How do you grip a protein surface where aromatic rings sit among polar side chains and the exposed backbone of glycines? Rings want to be covered, but a polar group buried along with them loses its water and needs a new partner. That was the problem posed by this site on a FimD/PapC C-terminal domain-containing protein from Klebsiella.

The target sequence, possibly one domain of the protein: MKISYQARQGYPLLITVTGAAHPLPFGTEVHDASGRTVGYVGQGGQIYARVEQVRGVLTVRAGEQSCRLAYVLSNGQAETLEQLSLRCE

The starting binder, a nanobody: QVQLVESGGGLVQAGGSLRLSCAASGYSISTYDMGWYRQAPGKERELVAGIYSDGGNTYYADSVKGRFTISRDNAKNTVYLQMNSLKPEDTAVYYCAAMDYSPFFSMYWGQGTQVTVSS

All structures here were computed, as was the direction of every change in binding, and no experiment checked them. Numbering runs sequentially along each chain, without an antibody scheme, and residues are the binder's unless marked as the target's.

At the start, the CDR1 and CDR2 loops lay near target Phe26 and Gln43, CDR3 covered target Tyr40 and Tyr48, and framework Arg45 formed a salt bridge with target Glu29. Each trial was made from the best design so far, the baseline, and compared with it.

The first trial, Gly50Asn in CDR2, was expected to make little difference and was not kept. Glycine had only grazed target Phe26, whereas asparagine packed against it and hydrogen-bonded to its backbone. Losses elsewhere, including the bond from Ser53 to target Gln43, may have offset that gain.

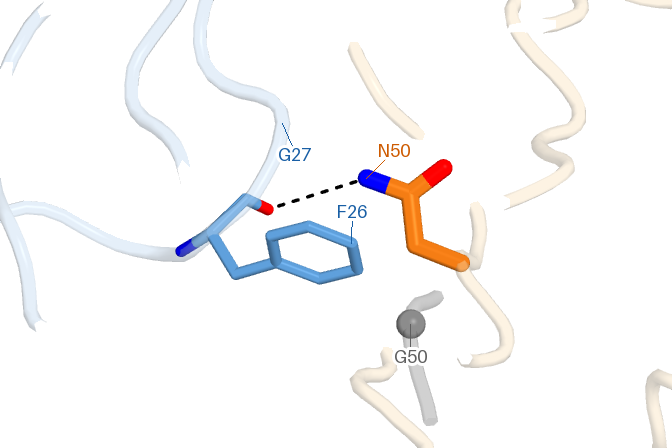
Gly50Asn beside target Phe26 and Gly27, with the old side chain gray, the new one orange and target residues blue. Throughout, dashed lines are the polar contacts of just the one model drawn; some don't hold up in repeat predictions, and the text doesn't count them.

Tyr101Leu in CDR3 also left predicted binding about level and was set aside. Tyrosine had rested on target Gly42, Gln43 and Tyr48 and bonded to the backbone of that glutamine. The leucine variant could not be placed reliably, so its contacts offered no explanation.

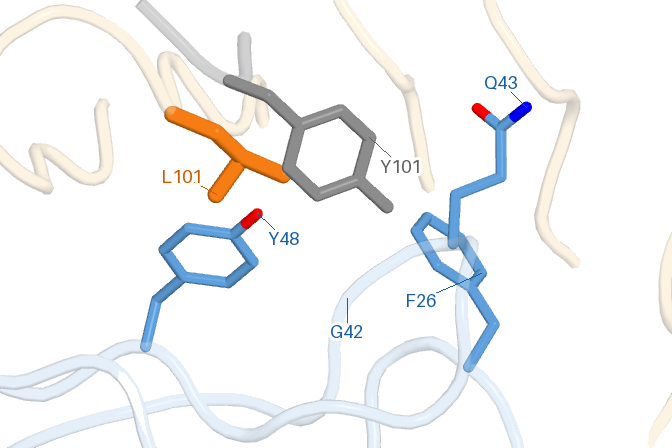
Tyr101Leu with target Phe26, Gly42, Gln43 and Tyr48.

Tyr101Glu was expected to help, and it became the baseline. The binder shifted, and glutamate kept the bond to the backbone of target Gln43 while adding a main-chain hydrogen bond with target Tyr40. It formed no salt bridge, so a slimmer, flexible polar side chain may simply have fitted this backbone-lined patch better.

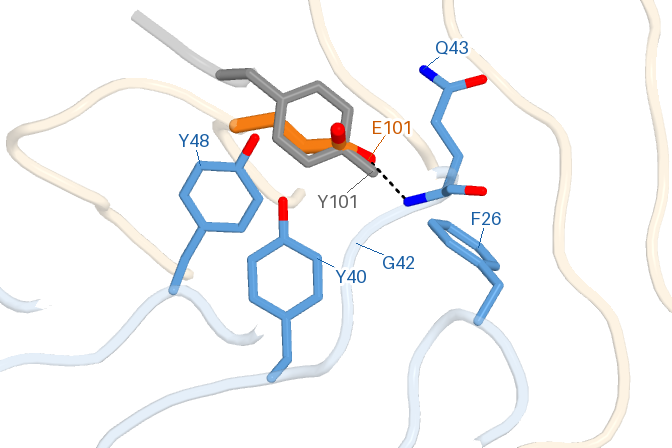
Tyr101Glu with target Tyr40, Gly42, Gln43 and Tyr48.

Asp33Asn, Gly50Asn and Gly56Ser together were expected to help, and all were carried forward. In CDR1, Asn33 added packing and a hydrogen bond with target Gln43 to aspartate's contact with target Phe26. Asn50 again bonded to the backbone of target Phe26, while position 56 made no lasting contact either way. This trial could not divide the credit.

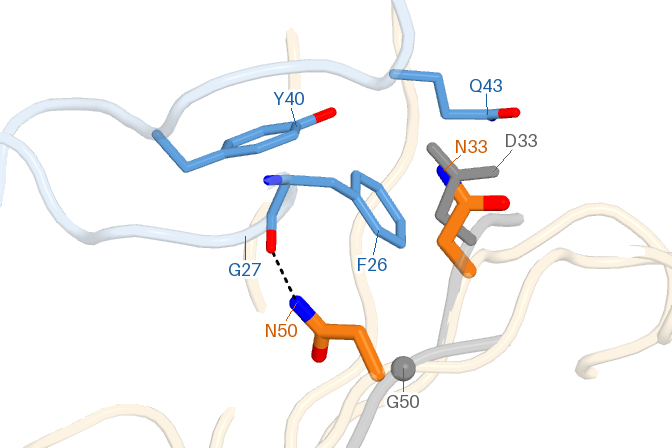
Asp33Asn and Gly50Asn with target Phe26, Gly27, Tyr40 and Gln43.

Reverting with Asn33Asp, Asn50Gly and Glu101Tyr was expected to hurt badly. Asp33 preserved asparagine's contacts, but Gly50 lost the bond to target Phe26, and Tyr101 lost glutamate's bonds to target Tyr40 and Gln43 as the binder moved. The contacts pointed toward positions 50 and 101, without isolating either.

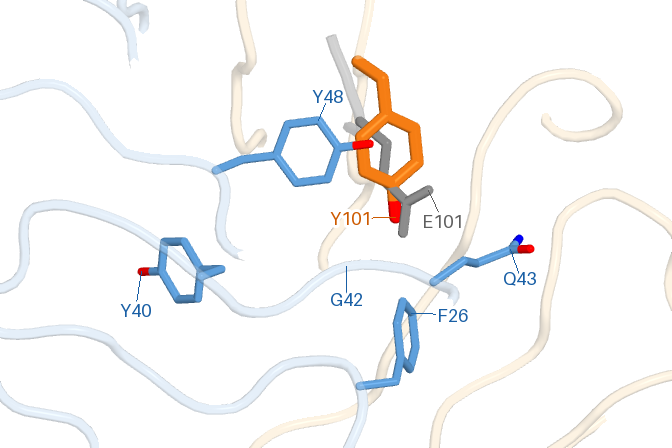
Glu101Tyr with target Tyr40, Gly42, Gln43 and Tyr48.

Tyr52Phe in CDR2 was expected to be roughly neutral, so tyrosine stayed. The ring still lay against target Gln43 and now touched target Phe26 too, while Asn33 lost its hydrogen bond. The tyrosine hydroxyl appeared dispensable.

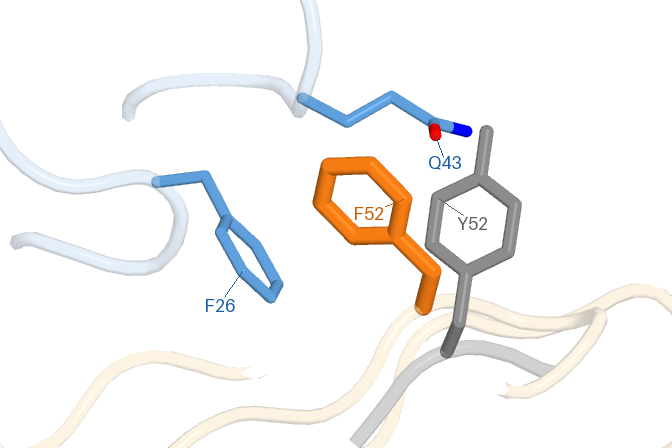
Tyr52Phe with target Phe26 and Gln43.

The combination of Asn50Val, Phe104Asp and Phe105Leu was expected to hurt. Valine touched target Phe26 without bonding to its backbone. In CDR3, Asp104 gave up phenylalanine's contact with target Pro12, and Leu105 held only target Tyr48 where the ring had also covered target Val38, Gly39, Tyr40 and Ala49. Lost nonpolar cover and the missing bond were both plausible causes.

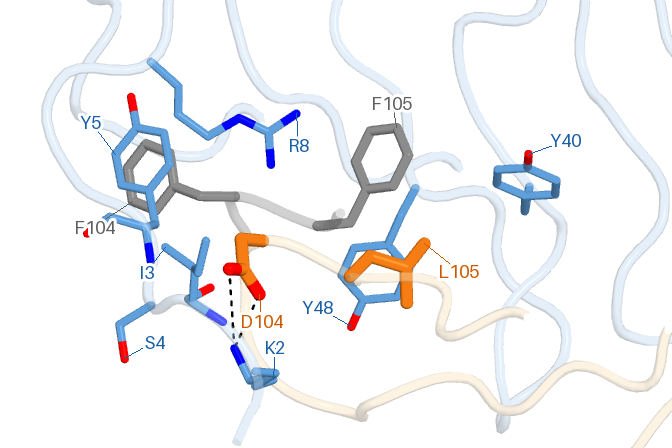
Phe104Asp and Phe105Leu with target Tyr5, Arg8, Tyr40 and Tyr48.

Tyr52Ile, Glu101Phe and Ser102Arg were together expected to hurt a great deal. Ile52 kept tyrosine's contact with target Gln43 and added target Phe26, while Arg102 found no stable partner where serine had brushed target Tyr48. Phe101 still packed but lost both of glutamate's hydrogen bonds, making it a suspect, though it was not tested alone.

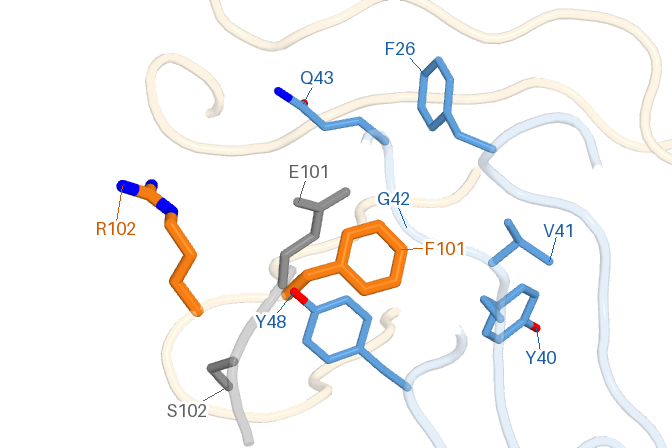
Glu101Phe and Ser102Arg with target Tyr40, Gly42, Gln43 and Tyr48.

On its own, Glu101Tyr was expected to hurt. Tyrosine only skimmed target Tyr40 and Tyr48, losing glutamate's close packing and its bonds to target Tyr40 and Gln43. This supported the idea that a bulky ring fitted here less well.

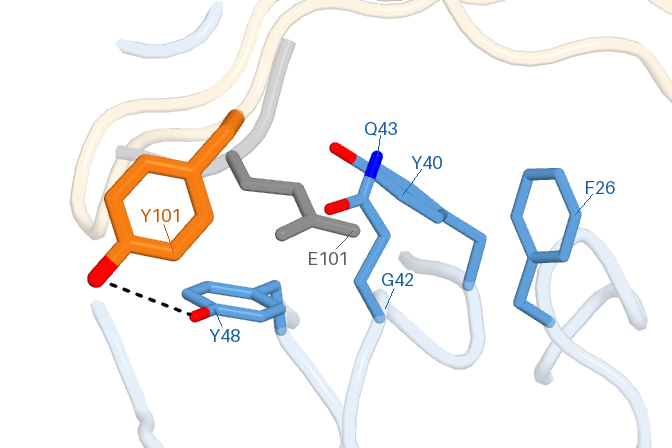
Glu101Tyr with target Phe26, Tyr40, Gly42, Gln43 and Tyr48.

Asn50Ile was likewise expected to hurt. Isoleucine still leaned on target Phe26, but its hydrocarbon side chain could not bond to the backbone, and Tyr59 lost contact with target Pro25. Filling the space was apparently no substitute for an amide.

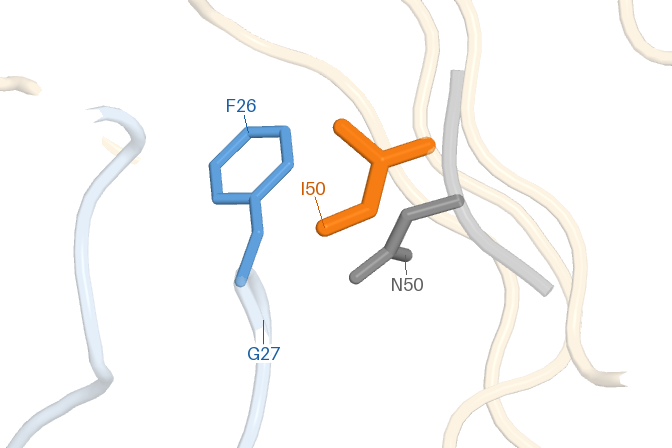
Asn50Ile with target Phe26 and Gly27.

Making Tyr59Gln, Ser106Ile and Tyr108Ala at once was expected to hurt severely. Beforehand, Tyr59 in CDR2 had covered target Pro25, while in CDR3 Ser106 had no regular contact and Tyr108 just reached target Ile3. Losing a ring against proline could have mattered, but no dependable model of the complex emerged, and the cause stayed open.

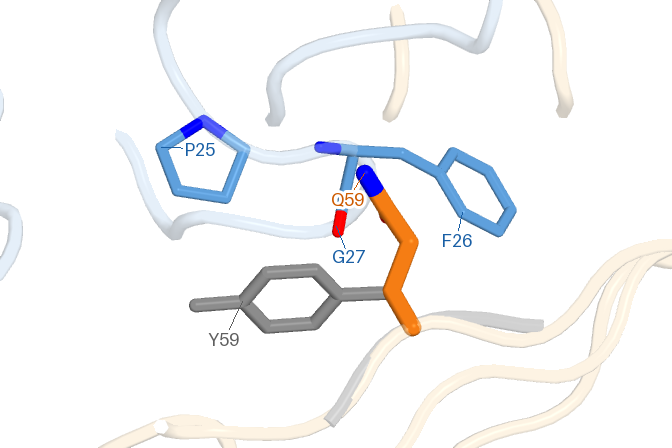
Tyr59Gln near target Pro25, Phe26 and Gly27, with the variant laid onto the earlier design's pose.

Ser28Thr in CDR1 was expected to help and joined the baseline. Neither residue held a contact with the target, yet the binder resettled. Met99 in CDR3 moved from target Tyr40 onto target Phe26 and Gly27, Phe104 reached target Tyr48, and Asp100 lost its main-chain bond to target Tyr40. Any benefit from the extra methyl group was presumably indirect.

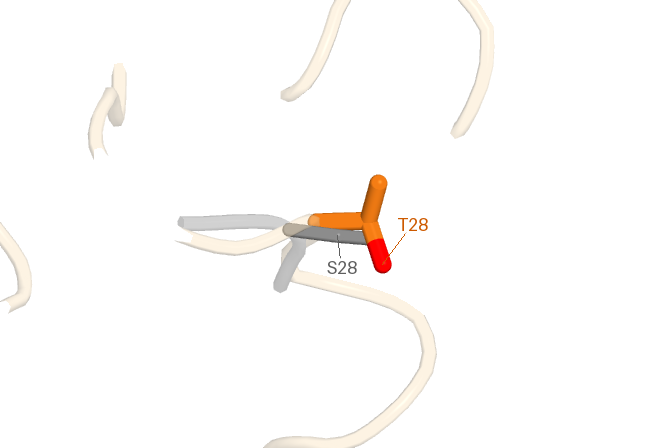
Ser28Thr, with the old binder laid onto the new pose and no target residue near enough to draw.

Ile51Val in CDR2 was expected to hurt. Both side chains barely met target Phe26, but the binder shifted, with Met99 leaving target Gly27 and Phe104 leaving target Tyr48 and Ala49. Isoleucine may have supported the loop from within.

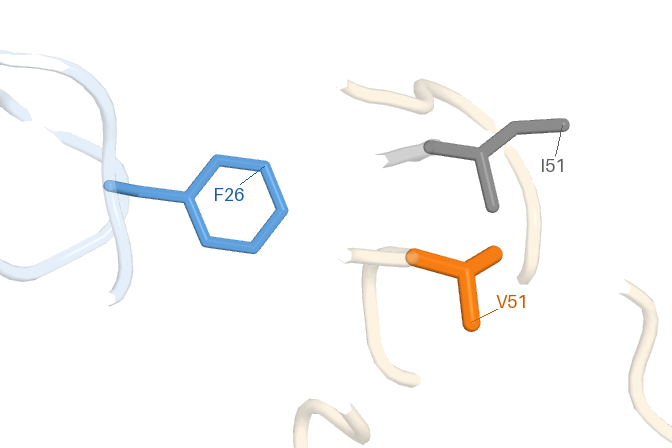
Ile51Val with target Phe26.

Predicted binding was also hurt by Tyr52Asp. Tyrosine had by now settled against target Phe26, whereas aspartate touched target Gln43 instead, and Met99 slid off target Phe26 and Gly27. Given that phenylalanine had been tolerated, this position seemed to prefer a ring to a small charged group.

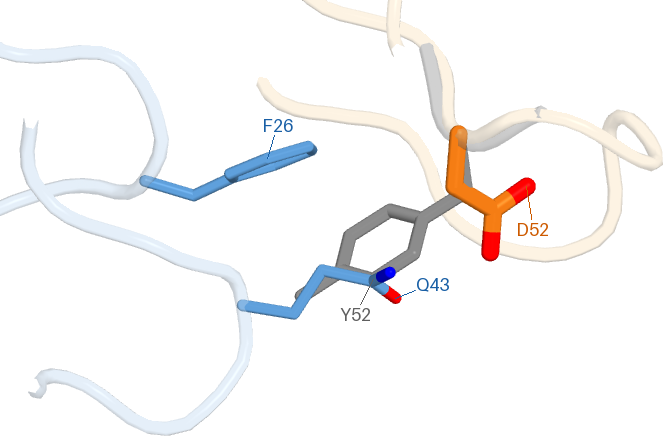
Tyr52Asp with target Phe26 and Gln43, the old binder laid onto the new pose.

Enlarging a ring with Phe104Trp was expected to hurt. Tryptophan kept target Pro12 but exchanged target Tyr48 and Ala49 for target Glu79, and the binder moved. The larger ring probably could not sit in the nonpolar patch that phenylalanine had occupied.

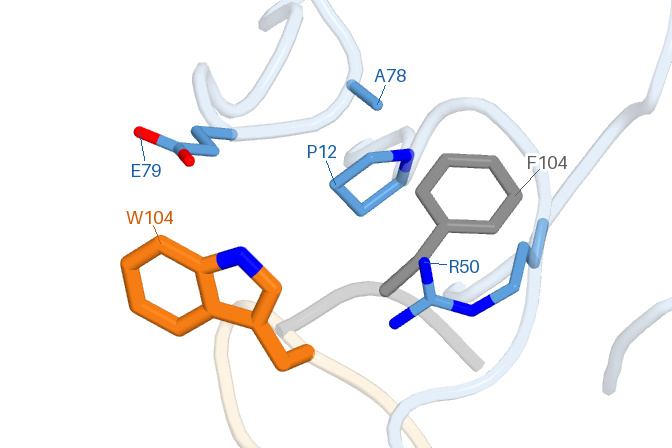
Phe104Trp with target Pro12, Arg50, Ala78 and Glu79, the old binder laid onto the new pose.

Met99Val was another mutation expected to hurt. Methionine had spanned target Phe26 and Gly27, but valine reached only the first, and Phe105 lost target Gly42. A short, branched side chain seemed to lack the necessary reach.

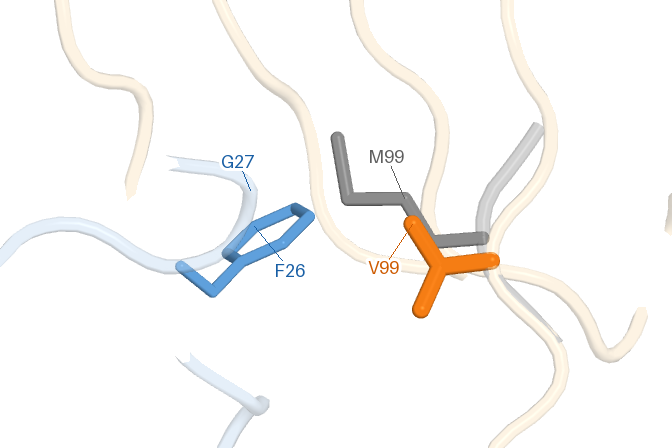
Met99Val with target Phe26 and Gly27.

Asn50Gly alone was expected to hurt greatly. The packing and backbone bond at target Phe26 disappeared, the binder shifted, and Asn33 lost its bond to target Gln43. Since the opposite mutation had been neutral in the starting design, asparagine's value appeared to depend on the changes made around it.

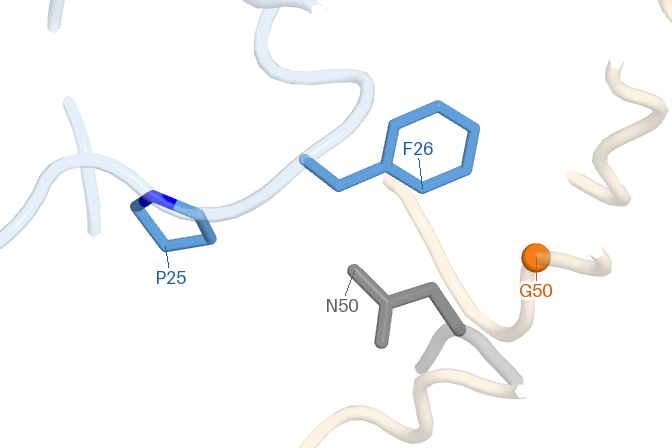
Asn50Gly with target Pro25 and Phe26.

Ser106Thr was expected to help and was adopted. Neither serine nor threonine made steady contact with the target, but nearby Phe104 gained target Leu13. The branched side chain may have shaped CDR3, though the contacts could not establish that.

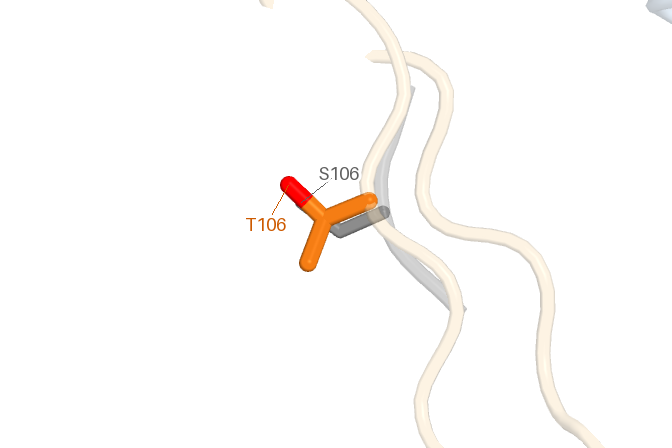
Ser106Thr, with no target residue near enough to draw.

That left the best design, carrying Ser28Thr, Asp33Asn, Gly50Asn, Gly56Ser, Tyr101Glu and Ser106Thr. It was predicted to bind far better than the start, with a confidently modelled interface.

Its sequence: QVQLVESGGGLVQAGGSLRLSCAASGYTISTYNMGWYRQAPGKERELVANIYSDGSNTYYADSVKGRFTISRDNAKNTVYLQMNSLKPEDTAVYYCAAMDESPFFTMYWGQGTQVTVSS

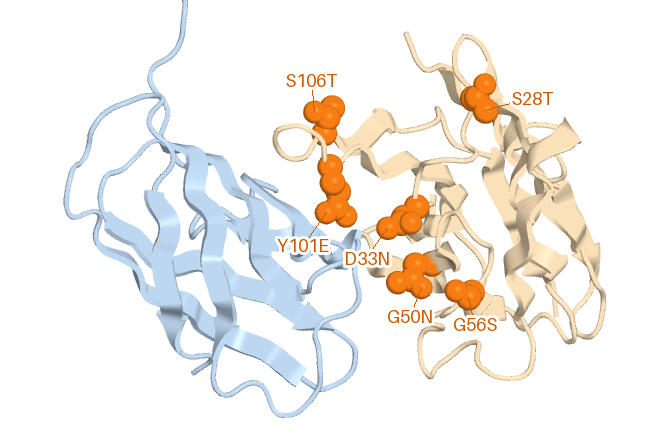
The final complex, with the target pale blue, the binder pale orange and side chains that differ from the start as orange spheres.

Overall, the predictions favored polar partners for the target's exposed backbone, surrounded by well-fitted nonpolar cover. Asn50 bonded to the backbone of target Phe26, and Glu101 to that of target Gln43, whose side chain met Asn33. The preferred cover was a ring at 52 and a long methionine at 99 against target Phe26, plus phenylalanine at 104 over target Pro12, Leu13, Tyr48 and Ala49. Phe105 on target Tyr40 and Tyr48 and Tyr59 on target Pro25 also belonged to the interface, though neither was changed alone. Framework Tyr37, Glu44, Arg45 and Trp109 added bonds to target Gly27, Arg61, Glu29 and Tyr40, respectively, and went untested.

Away from direct contact, the predictions favored threonine at 28 and 106 and isoleucine at 51. Once the surrounding interface was in place, they argued against glycine or a hydrocarbon side chain at 50, aspartate at 52, valine at 99, an aromatic ring at 101 and tryptophan at 104.